Researcher: Which surface does this nanobody cover? The target is a rotatin N-terminal domain-containing protein from Guillardia theta.

Target: MEVSSLVRKLGHESMQIRKHAMSSILFKIKQKLICIPQLWEADLMIFPLLLEWFNYPNAPLQQEVLELVHSICSAYPDAASTFTQVGAIPFFQEMKRHCNIALKECVGSVLNILLSTPRNENLVKDVLIRSKVKGLF

Starting binder: QVQLQESGGGLVQAGGSLRLSCAASGSTVSKSMMTWYRQAPGKQREWVATMFRIGRPFYASSVEGRFTLSRDNAKNTVYLQMNSLKPEDTAVYYCNLFRNGVQYWGQGTQVTVSS

The predicted pose of the binder on its target:
């Protein structure tokens, strides 16, 4: 399945479809079948979708998705800045207060990266340009 | 087709309040990620606040405690209540709706805060 289709399905109304899409993305990255930048090259909405993942009730794969967010922020300053622009700092500050101890360390590490990353709009312009694209396939 | 109409902008003195509205047609706000952005002349666009489909709204640090994002599902509308306005809040405010891999923008509403 194409990366762009998987990213779009992360916002699907069905939890089963969201879980399958996320599992496929994580597997493909682990097996080096895709590289991480392909996620936002396919669709810049990956950034808000990865945050929204943690707002679903009983969201599955929380540790794995958080590790993906950490990897993105650690390796790609433009992506870390984009997470900040879509509200990741206050989101993860709230999550850190309520998550279990295993997740707190990773959330804290993500926050440290976000807070220390210089702001830029290298990816934000692309989101605005693509706002007219309708999902016709 | 999806359309967003922002309203409620205007001229206000520092310390004043405004309530912005974003009325949607062609898509359901309660099933969408709703975001407000703003852009001042000569500056890059700035994220202001986001309401996910689930959970509470999140705010930029520059507006937290002063701005409140809320949703009225019956009117298919989101609101941005802006209190304690400052001249640096002067900008065009844009509503953004994201659903099913597509994001939509309104045309914006001007907010001007005089000192």
């Amino acid at each position: 399945m194409e990366v762009s289709s998987l990213v779009r399905k992360l916002g699907h109304e069905s939890m089963q479809i969201r879980k399958h899409a996320m599992s496929s993305i994580l597997f493909k990255i682990k097996q080096k079948l895709i590289c991480i930048p392909q996620l936002w090259e396919a669709d810049l909405m990956i950034f808000p979708l990865l945050l929204e993942w943690f707002n679903y009730p009983n969201a599955p794969l929380q540790q794995e998705v958080l590790e993906l967010v950490h990897s993105i922020c650690s390796a790609y300053p433009d992506a870390a800045s984009t997470f900040t622009q879509v509200g990741a700092i206050p989101f993860f500050q709230e999550m850190k207060r309520h998550c279990n101890i295993a997740l707190k360390e990773c959330v804290g590490s993500v926050l440290n990266i976000l807070l220390s990353t210089p702001r830029n709009e290298n990816l934000v312009k692309d989101v605005l340009i693509r706002s007219k694209v309708k999902g016709l396939f | 087709q999806v359309q967003l109409q922002e309203s409620g902008g205007g001229l206000v003195q520092a310390g004043g309040s405004l309530r912005l509205s974003c009325a949607a047609s062609g898509s359901t706000v309660s099933k969408s990620m709703m975001t407000w952005y703003r852009q001042a002349p000569g500056k890059q666009r700035e994220w202001v606040a986001t309401m996910f489909r689930i959970g509470r709204p999140f705010y930029a640090s520059s507006v937290e405690g002063r701005f409140t994002l809320s949703r009225d599902n019956a009117k298919n509308t989101v609101y941005l209540q802006m209190n304690s306005l400052k001249p640096e809040d002067t900008a065009v405010y844009y509503c953004n709706l994201f659903r099913n891999g597509v994001q939509y923008w309104g045309q914006g509403t001007q907010v001007t805060v005089s000192s």

Modeller: A largely helical face, with hydrophobic residues such as M45, P48 and F91 beside the acidic E13, E52 and E94. Numbering runs sequentially along each chain, without an antibody scheme. All structures and binding effects here are computed and would need confirming by experiment.

Researcher: The starting binder is our reference, the best design so far. In CDR2, its I54 lies against target N55 and Y56, with a backbone hydrogen bond to N55. In CDR3, F98 meets target M45 and L49. Weaker or stronger with I54G and F98Q?

Modeller: Weaker, by prediction, with no reliable placement on the target. Both edits remove hydrophobic surface, so either could be responsible.

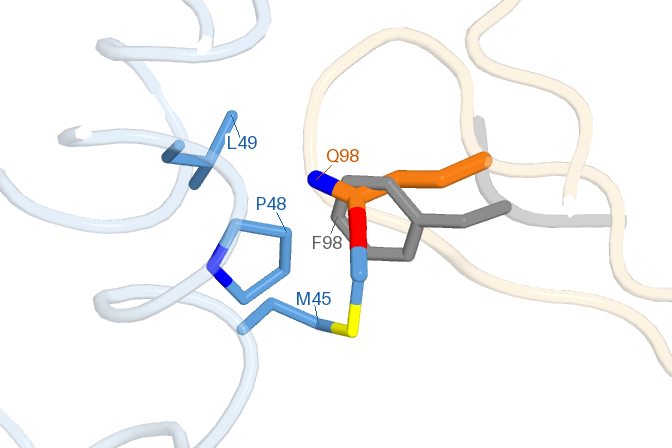
F98Q near target M45, P48 and L49, with the old side chain gray, the new orange and target residues blue. Only one of the repeated predictions is pictured each time, with dashes for its possible hydrogen bonds; some don't hold up in repeat predictions, and the text doesn't count them.

Researcher: Binder T50, Y59 and Y104 only graze target V86, P90 and K134, respectively. Are T50Y, Y59R and Y104S harmful or helpful?

Modeller: Harmful, apparently: the predicted binding mode becomes uncertain. Such light contacts explain little, though tyrosine may be too bulky at 50.

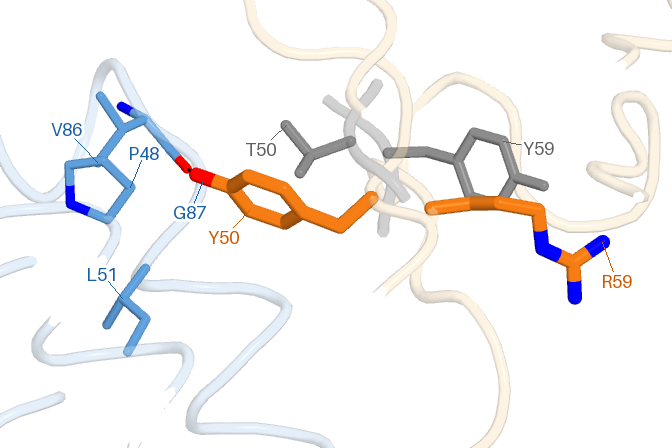
T50Y and Y59R with target P48, L51, V86 and G87.

Researcher: Binder F52 rests on target L51, E52 and F91, while Y59 brushes P90 and G101 brushes R8. Do F52I, Y59W and G101R compromise recognition?

Modeller: Yes, predicted recognition suffers, and no convincing complex emerges. Branched isoleucine may not cover what the flat ring covers, though three edits share this result.

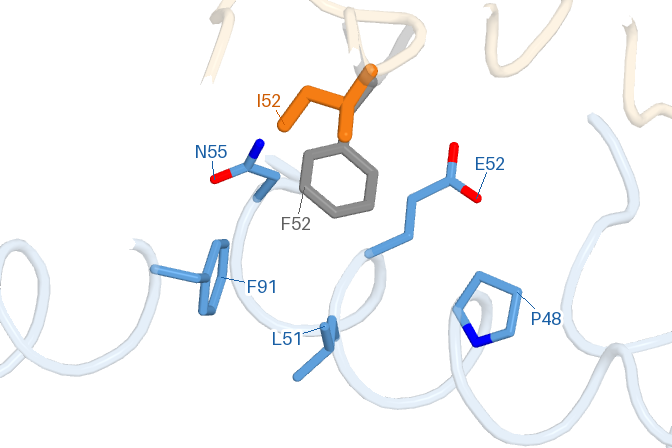
F52I, overlaid on the earlier pose, near target L51, E52 and F91.

Researcher: Binder R56 and R99 form salt bridges with target E94 and E13, respectively. Do R56Y and R99G make a better or worse binder?

Modeller: A far worse predicted binder, without a dependable pose. Neither replacement is positive, so losing the pairing with those glutamates is a likely cause.

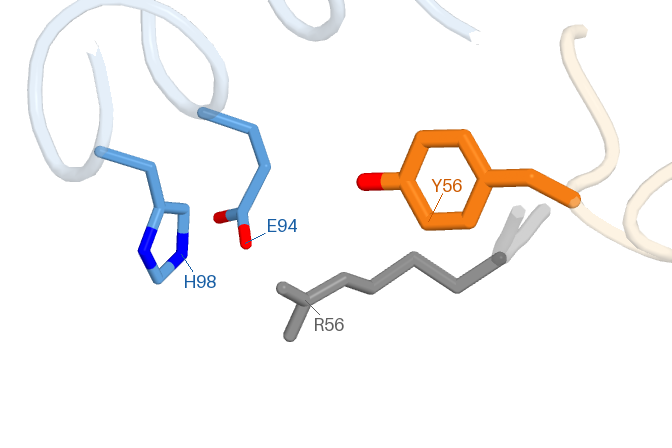
R56Y near target E94 and H98.

Researcher: Binder T28, in CDR1, has no lasting contact, while Q103 in CDR3 touches target M45 and S131. Weaker or stronger with T28I and Q103W?

Modeller: Much stronger, as modelled, and this becomes the reference. I28 stays off the target, while W103 lies against target L44. The binder shifts: its Y37 and T50 gain hydrogen bonds to the backbone of target Q85 and V86, though R99 loses its salt bridge. A large ring on a hydrophobic patch is the plausible cause, but the edits aren't separated.

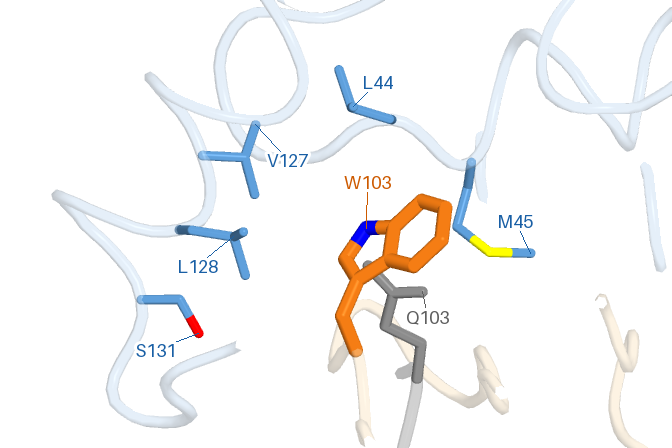
Q103W among target L44, M45, L128 and S131.

Researcher: Binder T50 now has that bond to V86. R53 bonds to the backbone of target G11 and pairs with E52, and I54 meets N55 and Y56. Are T50K, R53K and I54V harmful or helpful?

Modeller: Very harmful, apparently, with no trustworthy complex predicted. Two edits look conservative, but lysine lacks arginine's broad hydrogen-bonding tip and valine has less reach than isoleucine. T50K also removes a hydroxyl.

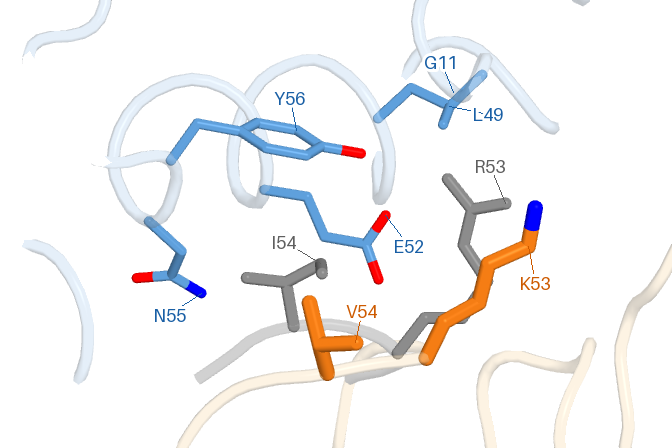
R53K and I54V, overlaid on the earlier pose, near target G11, E52, N55 and Y56.

Researcher: Binder R53 holds target G11 and E52, G55 skims N55, and G101 skims D43 and M45. Do R53Q, G55F and G101S compromise recognition?

Modeller: Yes, severely in the prediction, which finds no clear pose. Glutamine cannot form the salt bridge, and replacing either glycine could strain a loop.

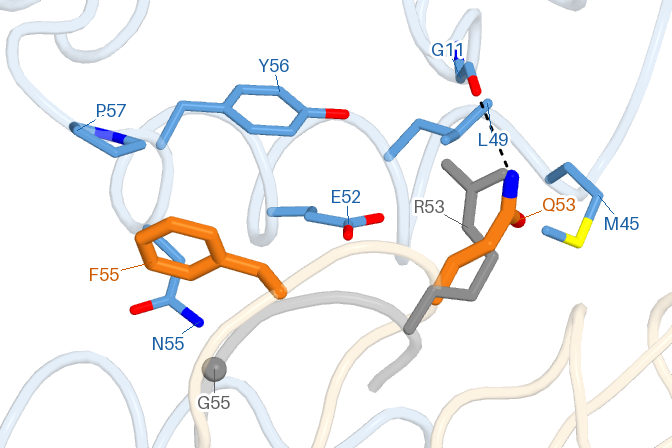
R53Q and G55F near target G11, E52, N55 and Y56.

Researcher: Binder I54 contacts target N55 and Y56, and F98 now sits on L44 and M45. Better or worse with I54S and F98Q?

Modeller: Far worse by prediction, with the placement unresolved. As in the first trial, both positions lose hydrophobic side chains together, so their effects remain entangled.

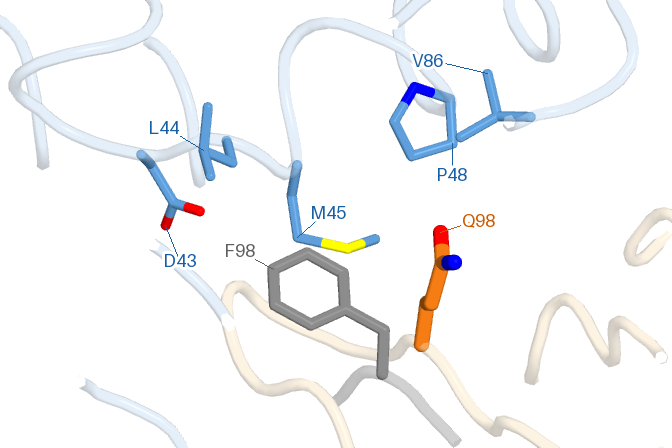
F98Q near target L44, M45 and P48.

Researcher: With binder F98 on target L44 and M45, and G101 just reaching D43 and M45, is binding weaker or stronger with F98L and G101D?

Modeller: Stronger, as computed, and both edits enter the reference. L98 nestles against target M45 and P48, while D101 only brushes D43. This suggests that a hydrophobic side chain at 98 needn't be aromatic, although the aspartate may contribute.

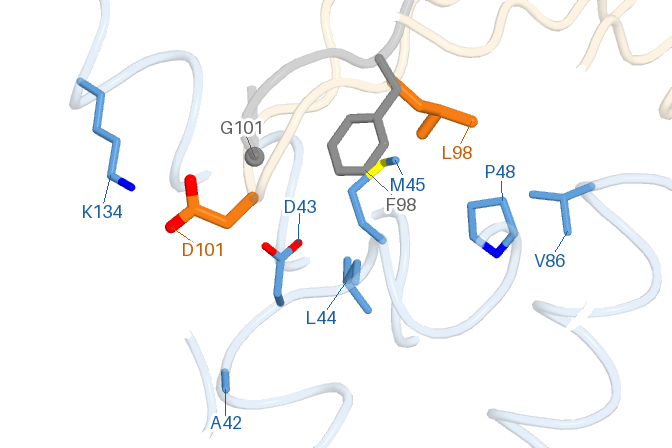
F98L and G101D near target D43, L44, M45 and P48.

Researcher: In CDR1, binder M33 spans target P48, L49 and E52. In CDR3, N100 grazes D43 and M45. Are M33N and N100L harmful or helpful?

Modeller: Very harmful, the prediction suggests. N33 keeps only target P48, L100 makes glancing contacts, and framework W47 loses target V86. Short, polar asparagine probably cannot fill methionine's space.

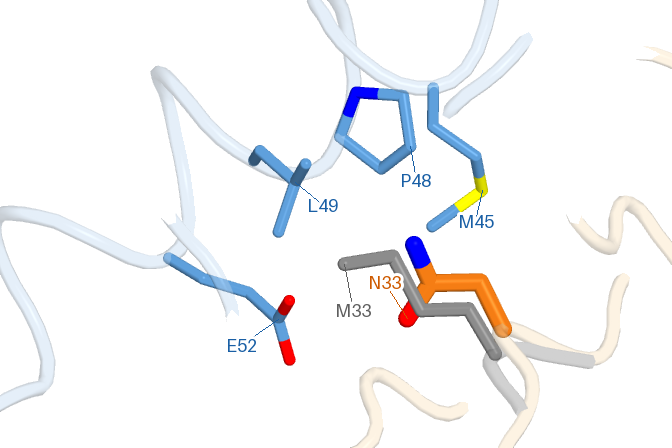
M33N beside target P48, L49 and E52.

Researcher: Binder I54 now touches target E52 and Y56, with backbone bonds to E52 and N55. F58 covers P90, F91 and E94. Do I54P and F58L compromise recognition?

Modeller: Yes, predicted recognition drops sharply. P54 loses the bond to target E52, plausibly because proline has no backbone NH to donate. L58 loses target P90, and binder W47 and T50 lose their hold around Q85 and V86, so the smaller side chain may loosen that whole edge.

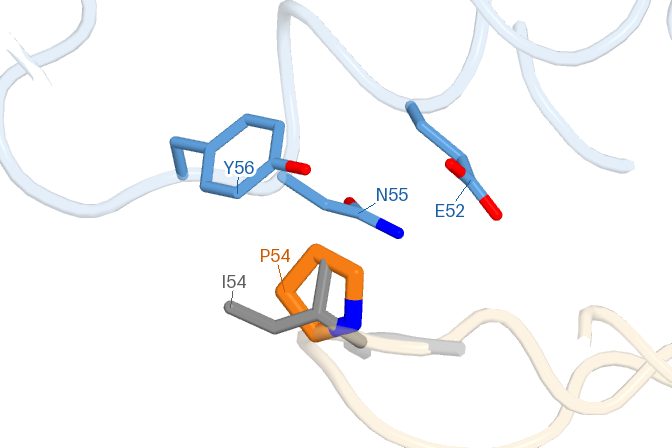
I54P beside target E52, N55 and Y56.

Researcher: Binder F52 touches target P48, L51, E52 and F91, and I54 lies on E52 and Y56. Better or worse with F52Y and I54V?

Modeller: Far worse, as modelled. Y52 gives up target P48 but bonds to the backbone of V86, while V54 keeps its backbone bonds and lies on N55 and Y56. These modest changes don't explain so large a drop.

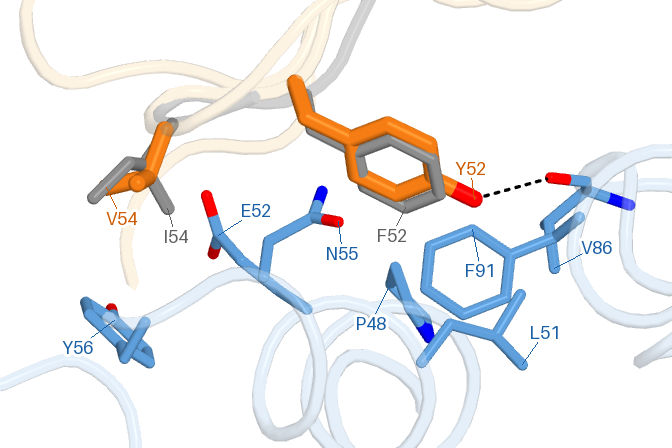
F52Y and I54V among target P48, E52, N55, Y56, V86 and F91.

Researcher: Binder F52 has those same contacts, D101 grazes target D43, and V102 touches nothing consistently. Weaker or stronger with F52Y, D101G and V102A?

Modeller: Stronger by prediction, giving a new reference with glycine restored at 101. Y52 rests on target E52 and F91, while G101 and A102 make only light contact. The binder shifts, losing the Y37 and T50 hydrogen bonds but bringing framework Q44 onto target E121 and R45 onto L136 and F137. That framework contact may explain the gain. Tyrosine is acceptable here, which casts suspicion on I54V in the previous trial.

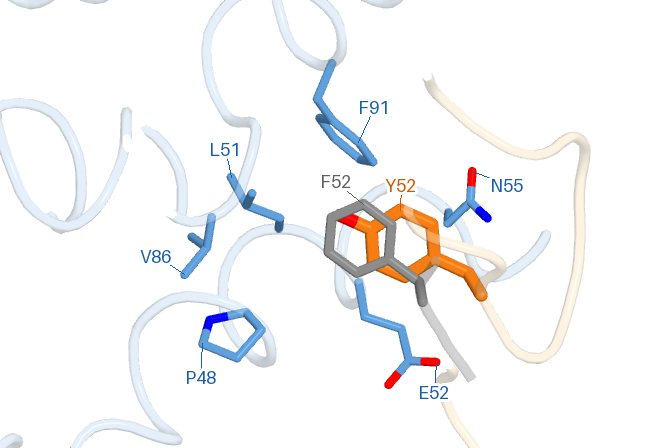
F52Y among target L51, E52, V86 and F91.

Researcher: Binder R53 bonds to target G11, E52 and Y56, though it sits near the like-charged R18. Y59 grazes P90. Are R53D and Y59K harmful or helpful?

Modeller: Very harmful, apparently, leaving no credible predicted pose. Aspartate might suit target R18, but it is short and would probably repel E52.

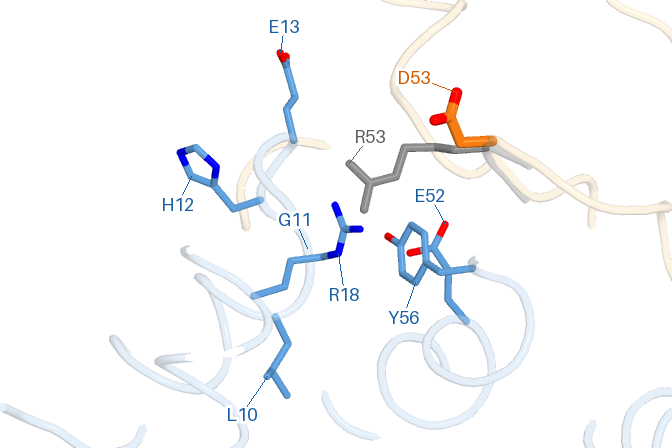
R53D, overlaid on the earlier pose, near target G11, E13, R18, E52 and Y56.

Researcher: Binder Y52 lies on target E52 and F91, with Y59 just reaching P90. Do Y52N and Y59I compromise recognition?

Modeller: Yes, heavily, and the predicted placement is unreliable. As with isoleucine earlier, losing the ring at 52 is a likely cause, but both trials also change 59.

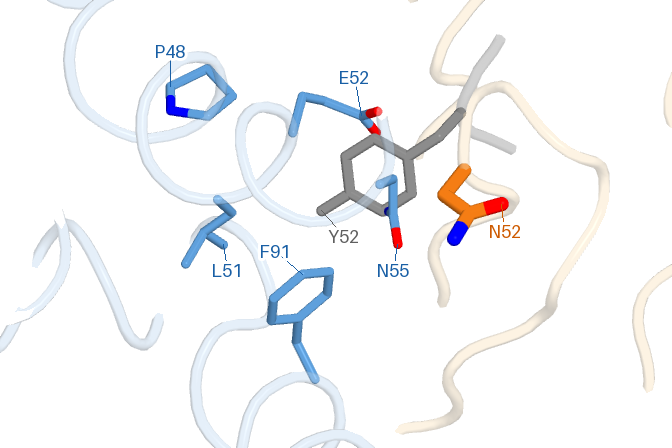
Y52N near target L51, E52 and F91.

Researcher: Binder Y59 and A102 only skim target P90 and M45, respectively. Better or worse with Y59F and A102F?

Modeller: Neither; predicted binding stays comparable and the reference stands. Both phenylalanines keep the same faint contacts, while binder I54 loses target P57. These positions seem too peripheral for the hydroxyl or the added ring to matter much.

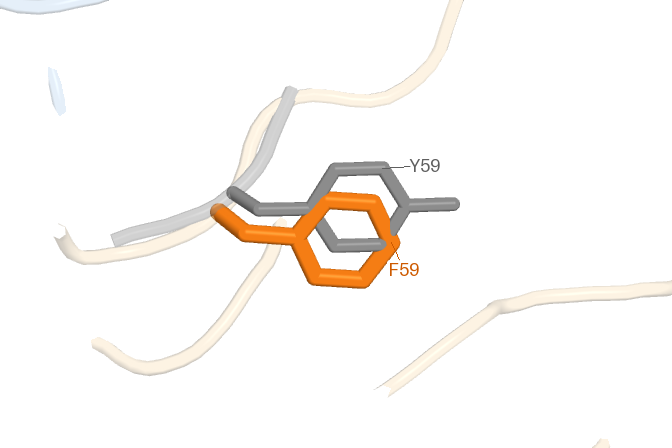
Y59F, with no target residue close enough to draw.

Researcher: Binder I54 lies on target Y56 and P57 and bonds to N55 through its backbone. R56 pairs with E94. Weaker or stronger with I54L and R56E?

Modeller: Much weaker by prediction, with no settled binding mode. Glutamate at 56 would face target E94, probably turning attraction into repulsion. Leucine's different branching may add to that.

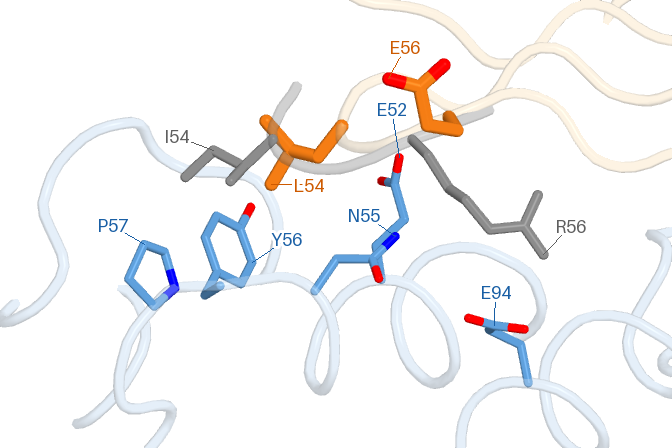
I54L and R56E near target N55, Y56, P57 and E94.

Researcher: Binder R53 links target G11, E52 and Y56, while A102 brushes M45. Are R53K and A102P harmful or helpful?

Modeller: Very harmful, according to the prediction. K53 keeps its bonds to target G11 and E52 that involve backbone atoms, but loses the salt bridge and Y56. P102 grazes target V127, and the binder shifts, drawing Q44 off target E121 and R45 off L136. Positive charge alone seems insufficient at 53, though proline could also distort CDR3.

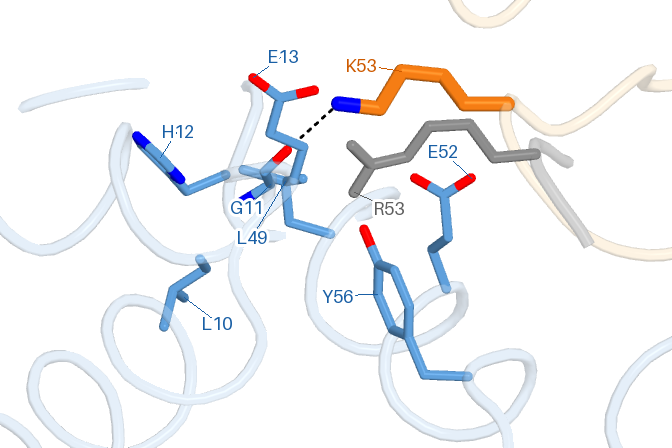
R53K near target G11, E52 and Y56.

Researcher: Which design is best overall?

Modeller: The current reference, carrying T28I, F52Y, F98L, V102A and Q103W. Its predicted binding is far better than at the start, with a confidently modelled interface.

Final binder: QVQLQESGGGLVQAGGSLRLSCAASGSIVSKSMMTWYRQAPGKQREWVATMYRIGRPFYASSVEGRFTLSRDNAKNTVYLQMNSLKPEDTAVYYCNLLRNGAWYWGQGTQVTVSS

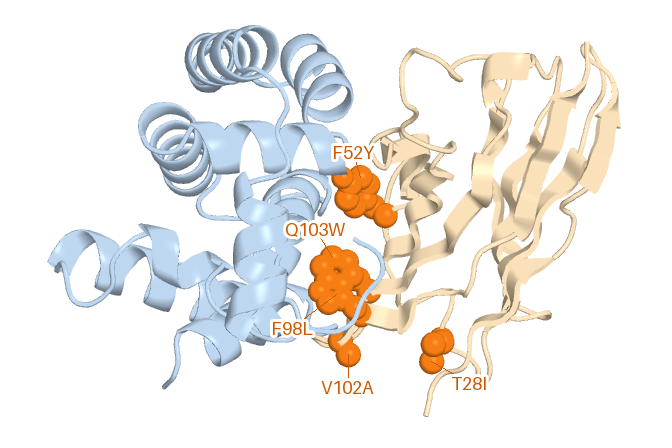
The whole final complex, target pale blue and binder pale orange, with side chains that differ from the start as orange spheres.

Researcher: What does this target want from a binder?

Modeller: The predictions favor a closely fitted CDR2, bearing in mind that no edit is tested alone. That means arginine at binder 53 for target G11, E52 and Y56, arginine at 56 for E94, isoleucine at 54 against Y56 and P57, and aromatic rings at 52 and 58 beside F91.

They also favor hydrophobic cover around target M45 and P48, from binder M33, L98 and W103. Binder R99 pairs with target E13, while framework W47 covers Q85 to G87, and R45 and W105 meet L136 and F137.

They disfavor acidic replacements at binder 53 or 56, small or polar ones at 33, 54 or 98, and loss of the rings at 52 or 58. Even lysine for R53, or valine or leucine for I54, appears only in designs predicted to bind worse.